Client: The target here is a cupin type-2 domain-containing protein from Chloroflexota. Its sequence is: MLSAQHKYSDEYRPLPAGLCWAQTETKEIEMRTTNLMENLEFHDGHPYAQPLYVDENGRVIRFMLKPGQMIAEHNAPSSPFYAVIIKGRGMFAGADGVEHEFGPRDILIFDKGENHTVRALDEPLIFAGFLHGVEGTRPDKIGGLLGDE
The binder is a 94-residue minibinder, and its starting sequence is: RKSRYSSEEAYEELEEIVEEFFEAFEERDRRALRKALKRLRAFIEEYLDDESLLEAYDEFYELFESGKYSSDKEKKANLKNQFNAAYGFVLMLI

In silico complex, binder last:
């Protein structure tokens, strides 16, 4: 709870003559951002798992499946898999192999090494997936569309 | 999963392949691109054994070799997109 409001006392002060590029600080946000519904790309022959951001701490991937496309049973041995559905509906199965239908705003959590499957239904399926980083990776490697490459 | 390598070893190999690809891509070095693409295929075959991904990759690779893309811009976009698809698919399996 704020107990008091501070009066702003800071006024912009121009630099002395001869150094005019100003000490104006911008409050630009340096976070990396994207909109998951923009610049969608789908492939005819396979689902598109698009790396958005990858570093030593985590892996952020956008999945774009045409209707009927599927990702066969797989797992990540080093990390759980967290998924959030953005658009469309899909059949997802976990370790027991029993498919269930999910749609927008549903979150799915698969344990480390848990086998799972994905199948898009009759409309395009878009979801984001998140994994932890792999221990021992180089900390200066940043990948994906929002990375430094 | 039938990988002979730890997740750390697979991830390190993938990082090397990704670095080689994007260096060749920026330099527009077709010979280096071919080398990186072949290395990625070998990685997918050895670590993942995903028939669907390998089939799609091989169709893409034939287009790369034939030069049948309609323009340099379209060729670059398609090459980058197909590489990223393989990269992302591998990332979810490590």
């Amino acid at each position: 709870m704020l107990s008091a409001q501070h009066k702003y006392s800071d006024e912009y002060r121009p630099l002395p003559a001869g150094l005019c590029w100003a000490q104006t600080e911008t409050k630009e946000i340096e976070m990396r951002t994207t909109n998951l519904m923009e610049n969608l790309e789908f492939h005819d022959g396979h689902p598109y798992a698009q790396p958005l951001y990858v570093d030593e701490n985590g892996r952020v991937i956008r999945f774009m499946l045409k209707p009927g496309q599927m990702i066969a049973e797989h797992n990540a041995p080093s990390s759980p898999f967290y998924a959030v559905i953005i658009k469309g509906r899909g059949m997802f199965a976990g370790a027991d192999g029993v498919e269930h239908e999910f749609g927008p705003r549903d979150i799915l959590i698969f344990d480390k090494g848990e086998n799972h499957t994905v199948r898009a239904l009759d409309e395009p399926l878009i979801f984001a997936g998140f994994l932890h980083g792999v221990e021992g990776t180089r900390p200066d490697k940043i990948g994906g569309l929002l990375g430094d490459e | 999963r039938k990988s002979r390598y730890s997740s750390e070893e697979a991830y390190e190999e993938l990082e090397e392949i990704v670095e080689e690809f994007f260096e060749a891509f920026e330099e527009r070095d077709r010979r280096a691109l071919r080398k990186a693409l072949k290395r990625l295929r070998a990685f997918i075959e050895e670590y993942l054994d995903d028939e669907s991904l390998l089939e799609a990759y091989d169709e893409f690779y034939e287009l790369f070799e034939s030069g049948k893309y309609s323009s340099d811009k379209e060729k670059k976009a398609n090459l980058k997109n197909q590489f990223n698809a393989a990269y992302g698919f591998v990332l979810m399996l490590i």
Where on the target does the binder sit?

Consultant: Mostly against strands and the loops beside them, and two binder helices do most of the work. Helix 4 carries L91, which packs on the target's P51, V54 and R59, and M92, which reaches the target's F63, I71 and H74. Nearby, N81 hydrogen-bonds to the target's E41. On helix 1, Y11 packs on the target's V54, V134 and T137, while E19 forms a salt bridge with its R138 and K141. The last residue, I94, pairs with the target's S78 through its backbone. All of this, structures and binding outcomes alike, is computed from models of the two proteins together; nothing has been measured.

Client: Start with a pair: E to Y at position 15 on helix 1, and M to I at position 92 near the end of helix 4. Would that variant be a stronger or a weaker candidate for binding the target?

Consultant: Weaker, by a large predicted margin, so the starting design remains the running best. E15 packs on the target's K141 and M92 on its F63, I71 and H74, but with both changes the model no longer settles on a reliable placement. Y15 gives up a negative charge beside a lysine, and I92 is branched where M is slender; the pair can't tell us which matters more.

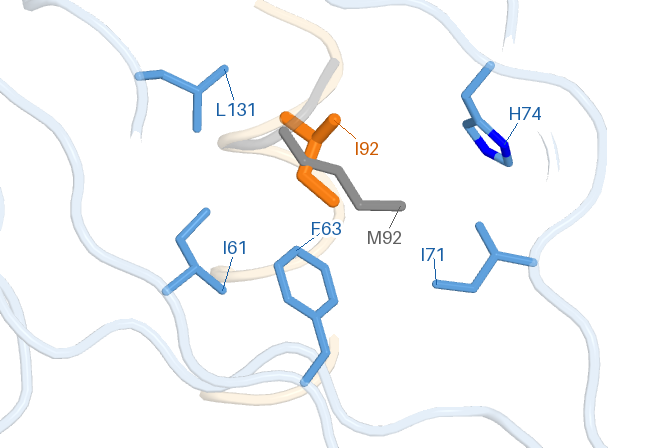
M92I in close-up, with the old side chain gray, the new one orange and the target's residues, including F63, I71 and H74, blue. Here and below, any dashes link polar atoms that lie close in one sampled model; a bond that most other predictions lack is treated as absent in the text.

Client: Take position 92 alone, then. Does M to Q improve complementarity at the interface with the target?

Consultant: No, predicted binding worsens greatly, and the running best is unchanged. Q is about as long as M, yet the model again finds no dependable pose. Since this is the only change, the loss belongs to it. The likely reason is polarity: an amide is a poor replacement for a greasy side chain against F63 and I71.

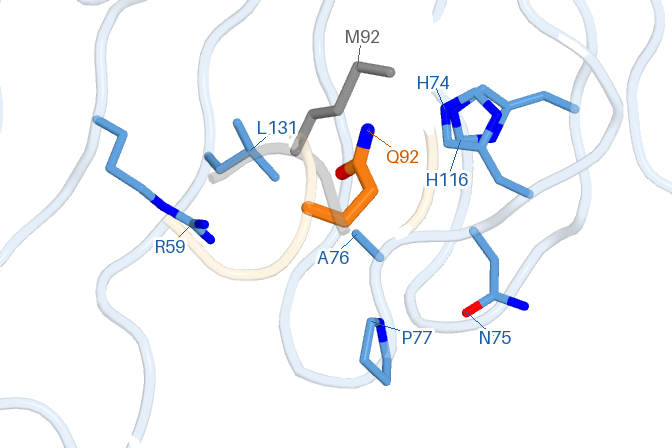
M92Q in close-up, with the target's H74, P77, H116 and L131 among the residues drawn.

Client: Suppose four changes were introduced into the binder: R to E at position 1 in the leading loop, E to P at 8 and E to Q at 15 on helix 1, and Y to L at 87 on helix 4. What would happen to its binding?

Consultant: It would probably weaken, so none of the four is kept. L87 still packs on the target's P51, as Y87 does, and Q15 still packs on K141. E1, however, loses R1's contact with the target's P77, and P8 loses a slight touch near V134. The whole pose shifts, and I94 loses its backbone pairing with S78. P is a poor fit within a helix, which may contribute, but nothing here separates the four.

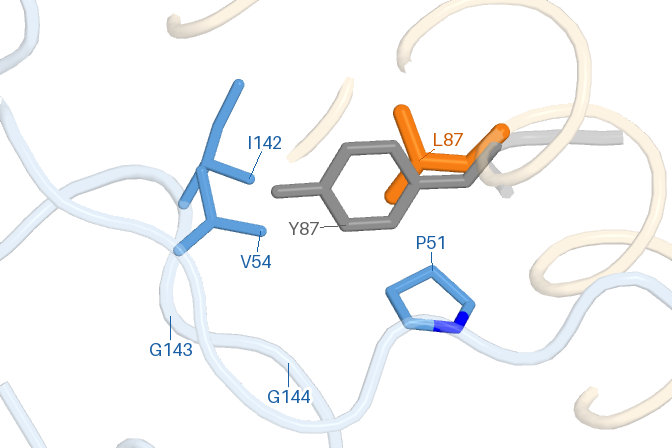
Y87L in close-up, beside the target's P51, V54 and I142.

Client: Next, D to H at position 50, in a loop, with N to R at position 81 on helix 4. If you can, please tell me: does the binder become less sticky toward the target?

Consultant: No, it's predicted to become stickier, and both changes carry forward into a new running best. N81 has a hydrogen bond to the target's E41; R81 has a salt bridge to it and also packs on Y48. A positive side chain plausibly suits that acidic residue better than a neutral one. H50 touches nothing steadily, as D50 did, though the pair was only modelled together. On helix 1, E15 and E19 lose their contacts with K141, so the gain isn't free.

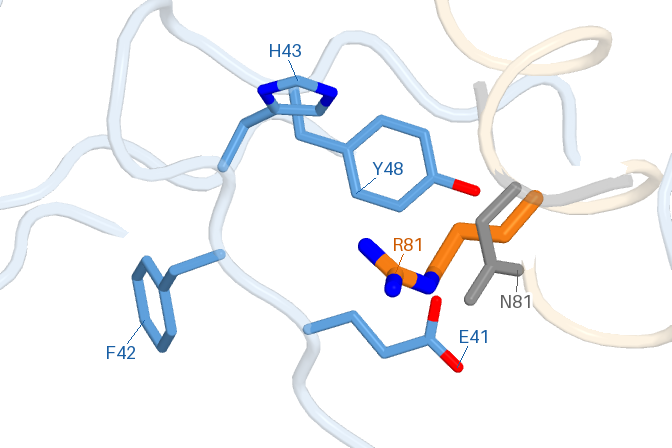
N81R in close-up, with the target's E41, H43 and Y48.

Client: Back to position 92, with M to A as the only change. Is this variant going to bind the target worse?

Consultant: Yes, much worse by prediction, and the running best stands. A is nonpolar, but it is far shorter than M, so it probably can't fill the space by F63, I71 and H74. The model loses its confident placement here too.

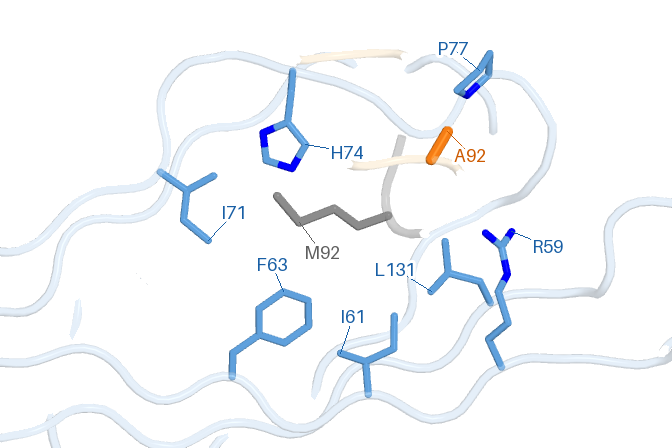
M92A in close-up, with the target's F63, I71, H74 and L131 among the residues drawn.

Client: Now four changes: S to P at position 7, Y to E at 11 and E to R at 12, all on helix 1, plus E to D at 55 on helix 3. Would that variant be a stronger or a weaker candidate?

Consultant: Weaker, and the predicted drop is large; nothing carries forward. In the running best, Y11 packs on the target's R59, V134 and T137 and hydrogen-bonds to the backbone of D55, while E12 packs on T137. E11 and R12 have no steady contact in the shifted pose. Swapping an aromatic ring for a charged group is a plausible cause, but the four changes arrive together.

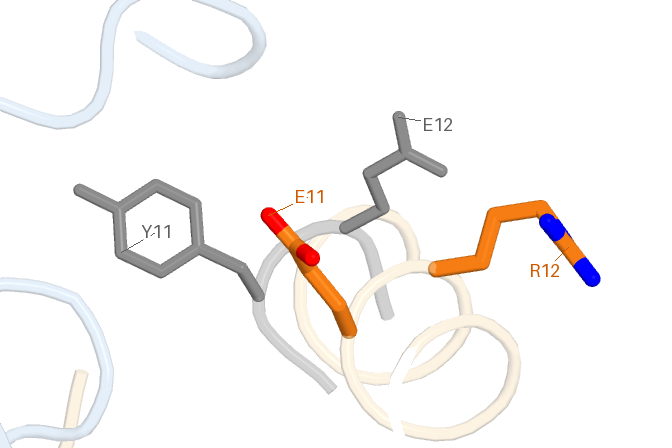
Y11E and E12R in close-up, with the old binder laid onto the new pose and no target residue close enough to be drawn.

Client: What about E to R at 12 again, with F to Y at 22, also on helix 1, and Y to R at 87 and L to I at 91 on helix 4? Does this set improve complementarity?

Consultant: No, predicted binding worsens sharply, and the running best is kept. Y87 packs on the target's P51 and V54, and L91 on P51, V54, R59 and I61. No reliable pose remains to show what replaces those contacts. R87 puts a charge against a largely nonpolar patch, which may hurt, but the blame can't be divided.

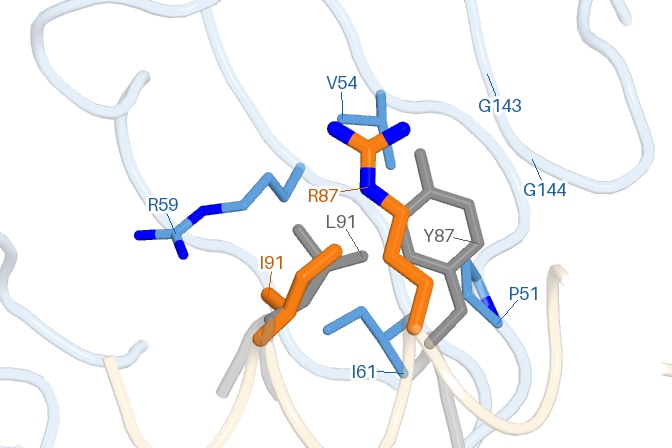
L91I and Y87R in close-up, around the target's P51, V54, R59 and I61.

Client: Suppose only Q to E at position 82, on helix 4, were introduced. What would happen to binding?

Consultant: It would likely improve, so E82 joins the running best. Q82 only grazes the target's H43, whereas E82 hydrogen-bonds to it and packs on it. A negative side chain plausibly suits a histidine, which can carry positive charge. Nearby, K80 also gains a salt bridge with the target's E149. As a single change, this one earns the credit.

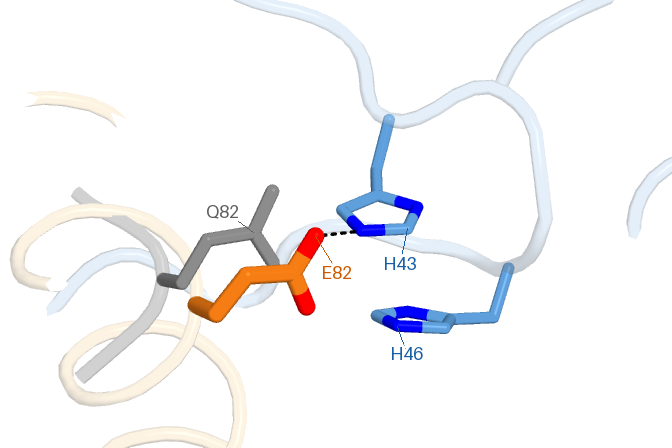
Q82E in close-up, with the target's H43 and H46.

Client: Then E to R at position 12 on helix 1, together with A to S at 85 on helix 4. Does the binder become less sticky?

Consultant: No, stickier, according to the prediction, and both changes are kept. R12 still packs on the target's T137 and adds a hydrogen bond to the backbone of G136. S85 still packs on Y48 and adds one to the backbone of A49. Small polar gains like these fit the result, though the two aren't separated. E82 meanwhile trades H43 for Y48, and K80 loses its salt bridge.

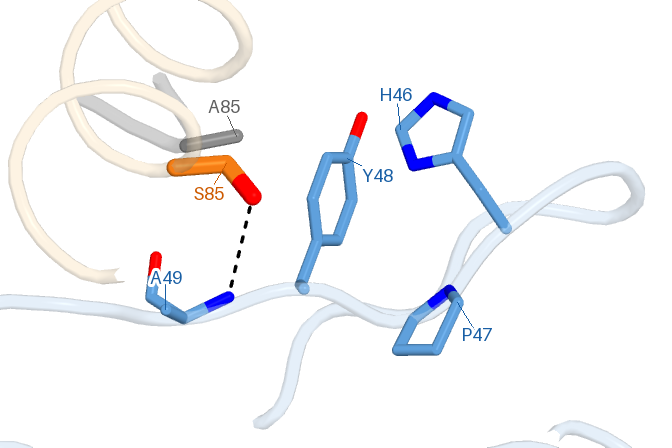
A85S in close-up, with the target's H46, P47, Y48 and A49.

Client: Is E to K at position 8, on helix 1, going to bind the target worse?

Consultant: No, about equally, by prediction, so E8 stays. K8 packs somewhat more firmly on the target's V134 and G136, but reversing the charge seems to matter little at this edge.

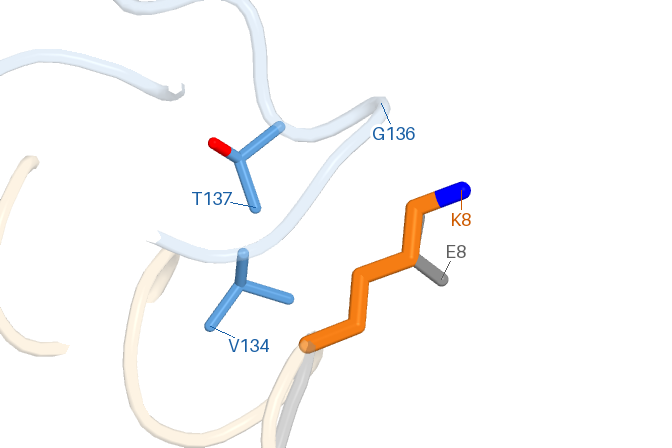
E8K in close-up, beside the target's V134, G136 and T137.

Client: Four changes near the binder's end: Y to L at 87, F to L at 89 and L to A at 93 on helix 4, and I to V at 94 in the final loop. Stronger or weaker?

Consultant: Weaker, with a large predicted loss, and all four are dropped. F89 packs on the target's P47, Y48, A49, F63 and I71; L89 keeps only A49. A93 loses L93's packing on H74, and V94 keeps its backbone bonds to S78 but not the one to R59. L87 still reaches P51. The lost aromatic and nonpolar surface probably matters, without showing which change costs most.

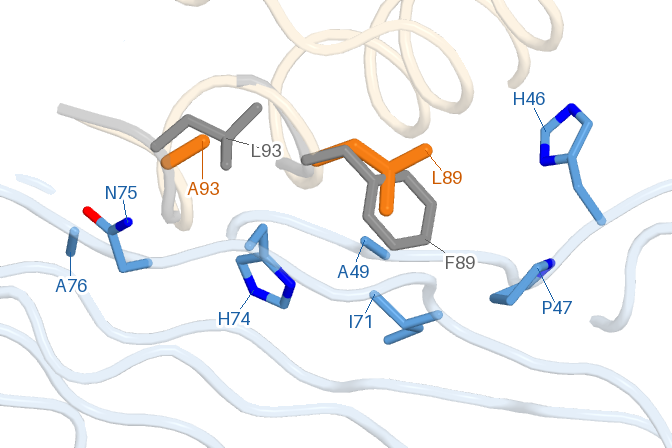
F89L and L93A in close-up, with the target's P47, A49, I71 and H74 among the residues drawn.

Client: Does E to A at position 15, on helix 1, improve complementarity?

Consultant: No, predicted binding is unchanged, and E15 remains. E15 packs on the target's P139, and A15 merely grazes it. That contact appears to be worth little.

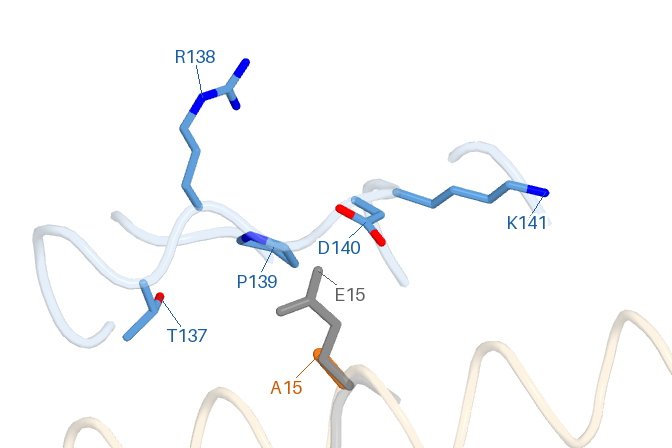
E15A in close-up, near the target's T137, P139, D140 and K141.

Client: Suppose E to S at 15 on helix 1 came with N to Q at 78, N to L at 84 and L to M at 93, all on helix 4. What would happen?

Consultant: Binding would likely improve, and all four changes enter the running best. The contacts barely explain it: S15 touches P139 lightly, Q78 touches nothing steadily, L84 adds only a light touch on E149, and M93 packs on the target's H74 just as L93 does. No single change can claim the gain.

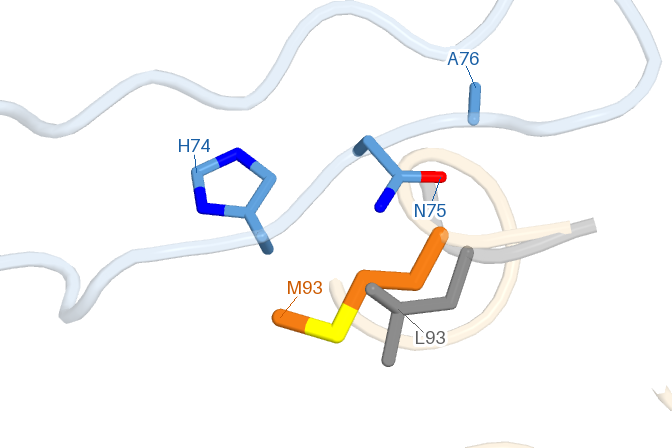
L93M in close-up, with the target's H74, N75 and A76.

Client: And R back to N at position 81, with M back to L at 93, both on helix 4? Is the binder less sticky?

Consultant: Yes, less sticky by prediction, so R81 and M93 stay. N81 keeps hydrogen bonds to the target's E41 and Y48 but not the salt bridge, and L93 still packs on H74. Losing the positive charge beside E41 is a plausible reason. H50 also loses its contacts with A72 and E73, so the cause isn't settled.

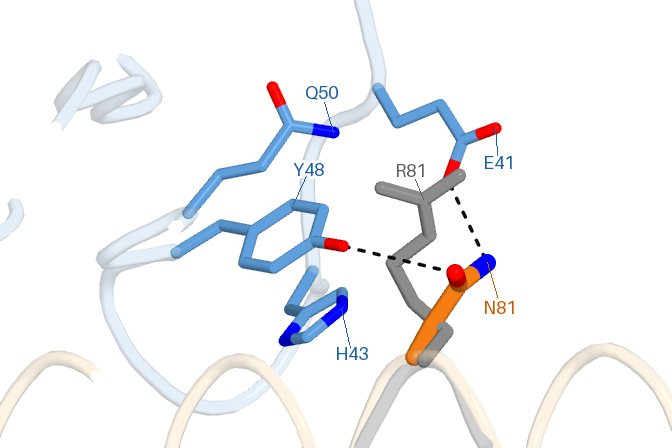
R81N in close-up, with the target's E41, H43, Y48 and Q50.

Client: Last pair: F to W at 89 and L to Y at 91, on helix 4. Is this variant going to bind worse?

Consultant: Yes, far worse by prediction, and neither change is kept. W89 holds every contact F89 has and adds a hydrogen bond to the backbone of P47. Y91 loses the target's P51 and I61 while keeping V54 and R59. Bulkier side chains may fit poorly here, but the contacts don't account for so large a drop.

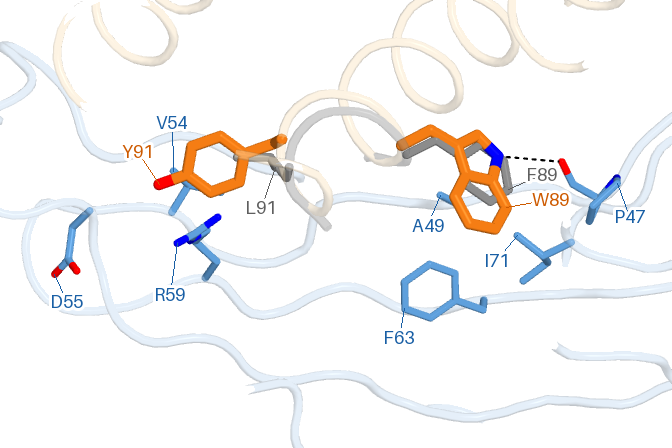
F89W and L91Y in close-up, around the target's P47, V54, R59, F63 and I71.

Client: So which design finishes best?

Consultant: The one carrying E12R, E15S, D50H, N78Q, N81R, Q82E, N84L, A85S and L93M, predicted to bind far better than the start. Its sequence is: RKSRYSSEEAYRELSEIVEEFFEAFEERDRRALRKALKRLRAFIEEYLDHESLLEAYDEFYELFESGKYSSDKEKKAQLKREFLSAYGFVLMMI

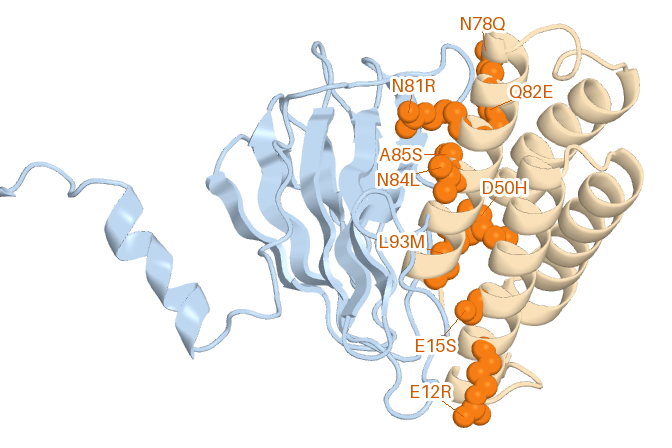
The whole final complex, with the target pale blue, the binder pale orange and the side chains that differ from the start shown as orange spheres.

Client: What does this target want from a binder?

Consultant: The predictions favor a greasy helix 4 flanked by well-placed charges. Position 92 wants M: Q and A each fail alone, and I fails in a pair, so avoid polar, short or branched replacements. Keep F at 89 and L at 91, since every set that alters them does badly, though none isolates either one. Y at 11 and 87 looks worth keeping, with the same doubt.

Around that core, E at 82 suits the target's histidines and is the best-supported gain. R at 81 suits E41: it arrives with a gain and leaves with a loss, each time alongside another change. R at 12 and S at 85 offer hydrogen bonds to the target's backbone, but R12 also appears in two failing sets, so it can't rescue a poor core. Positions 8 and 15 tolerate some single changes, which makes them poor places to look for large gains.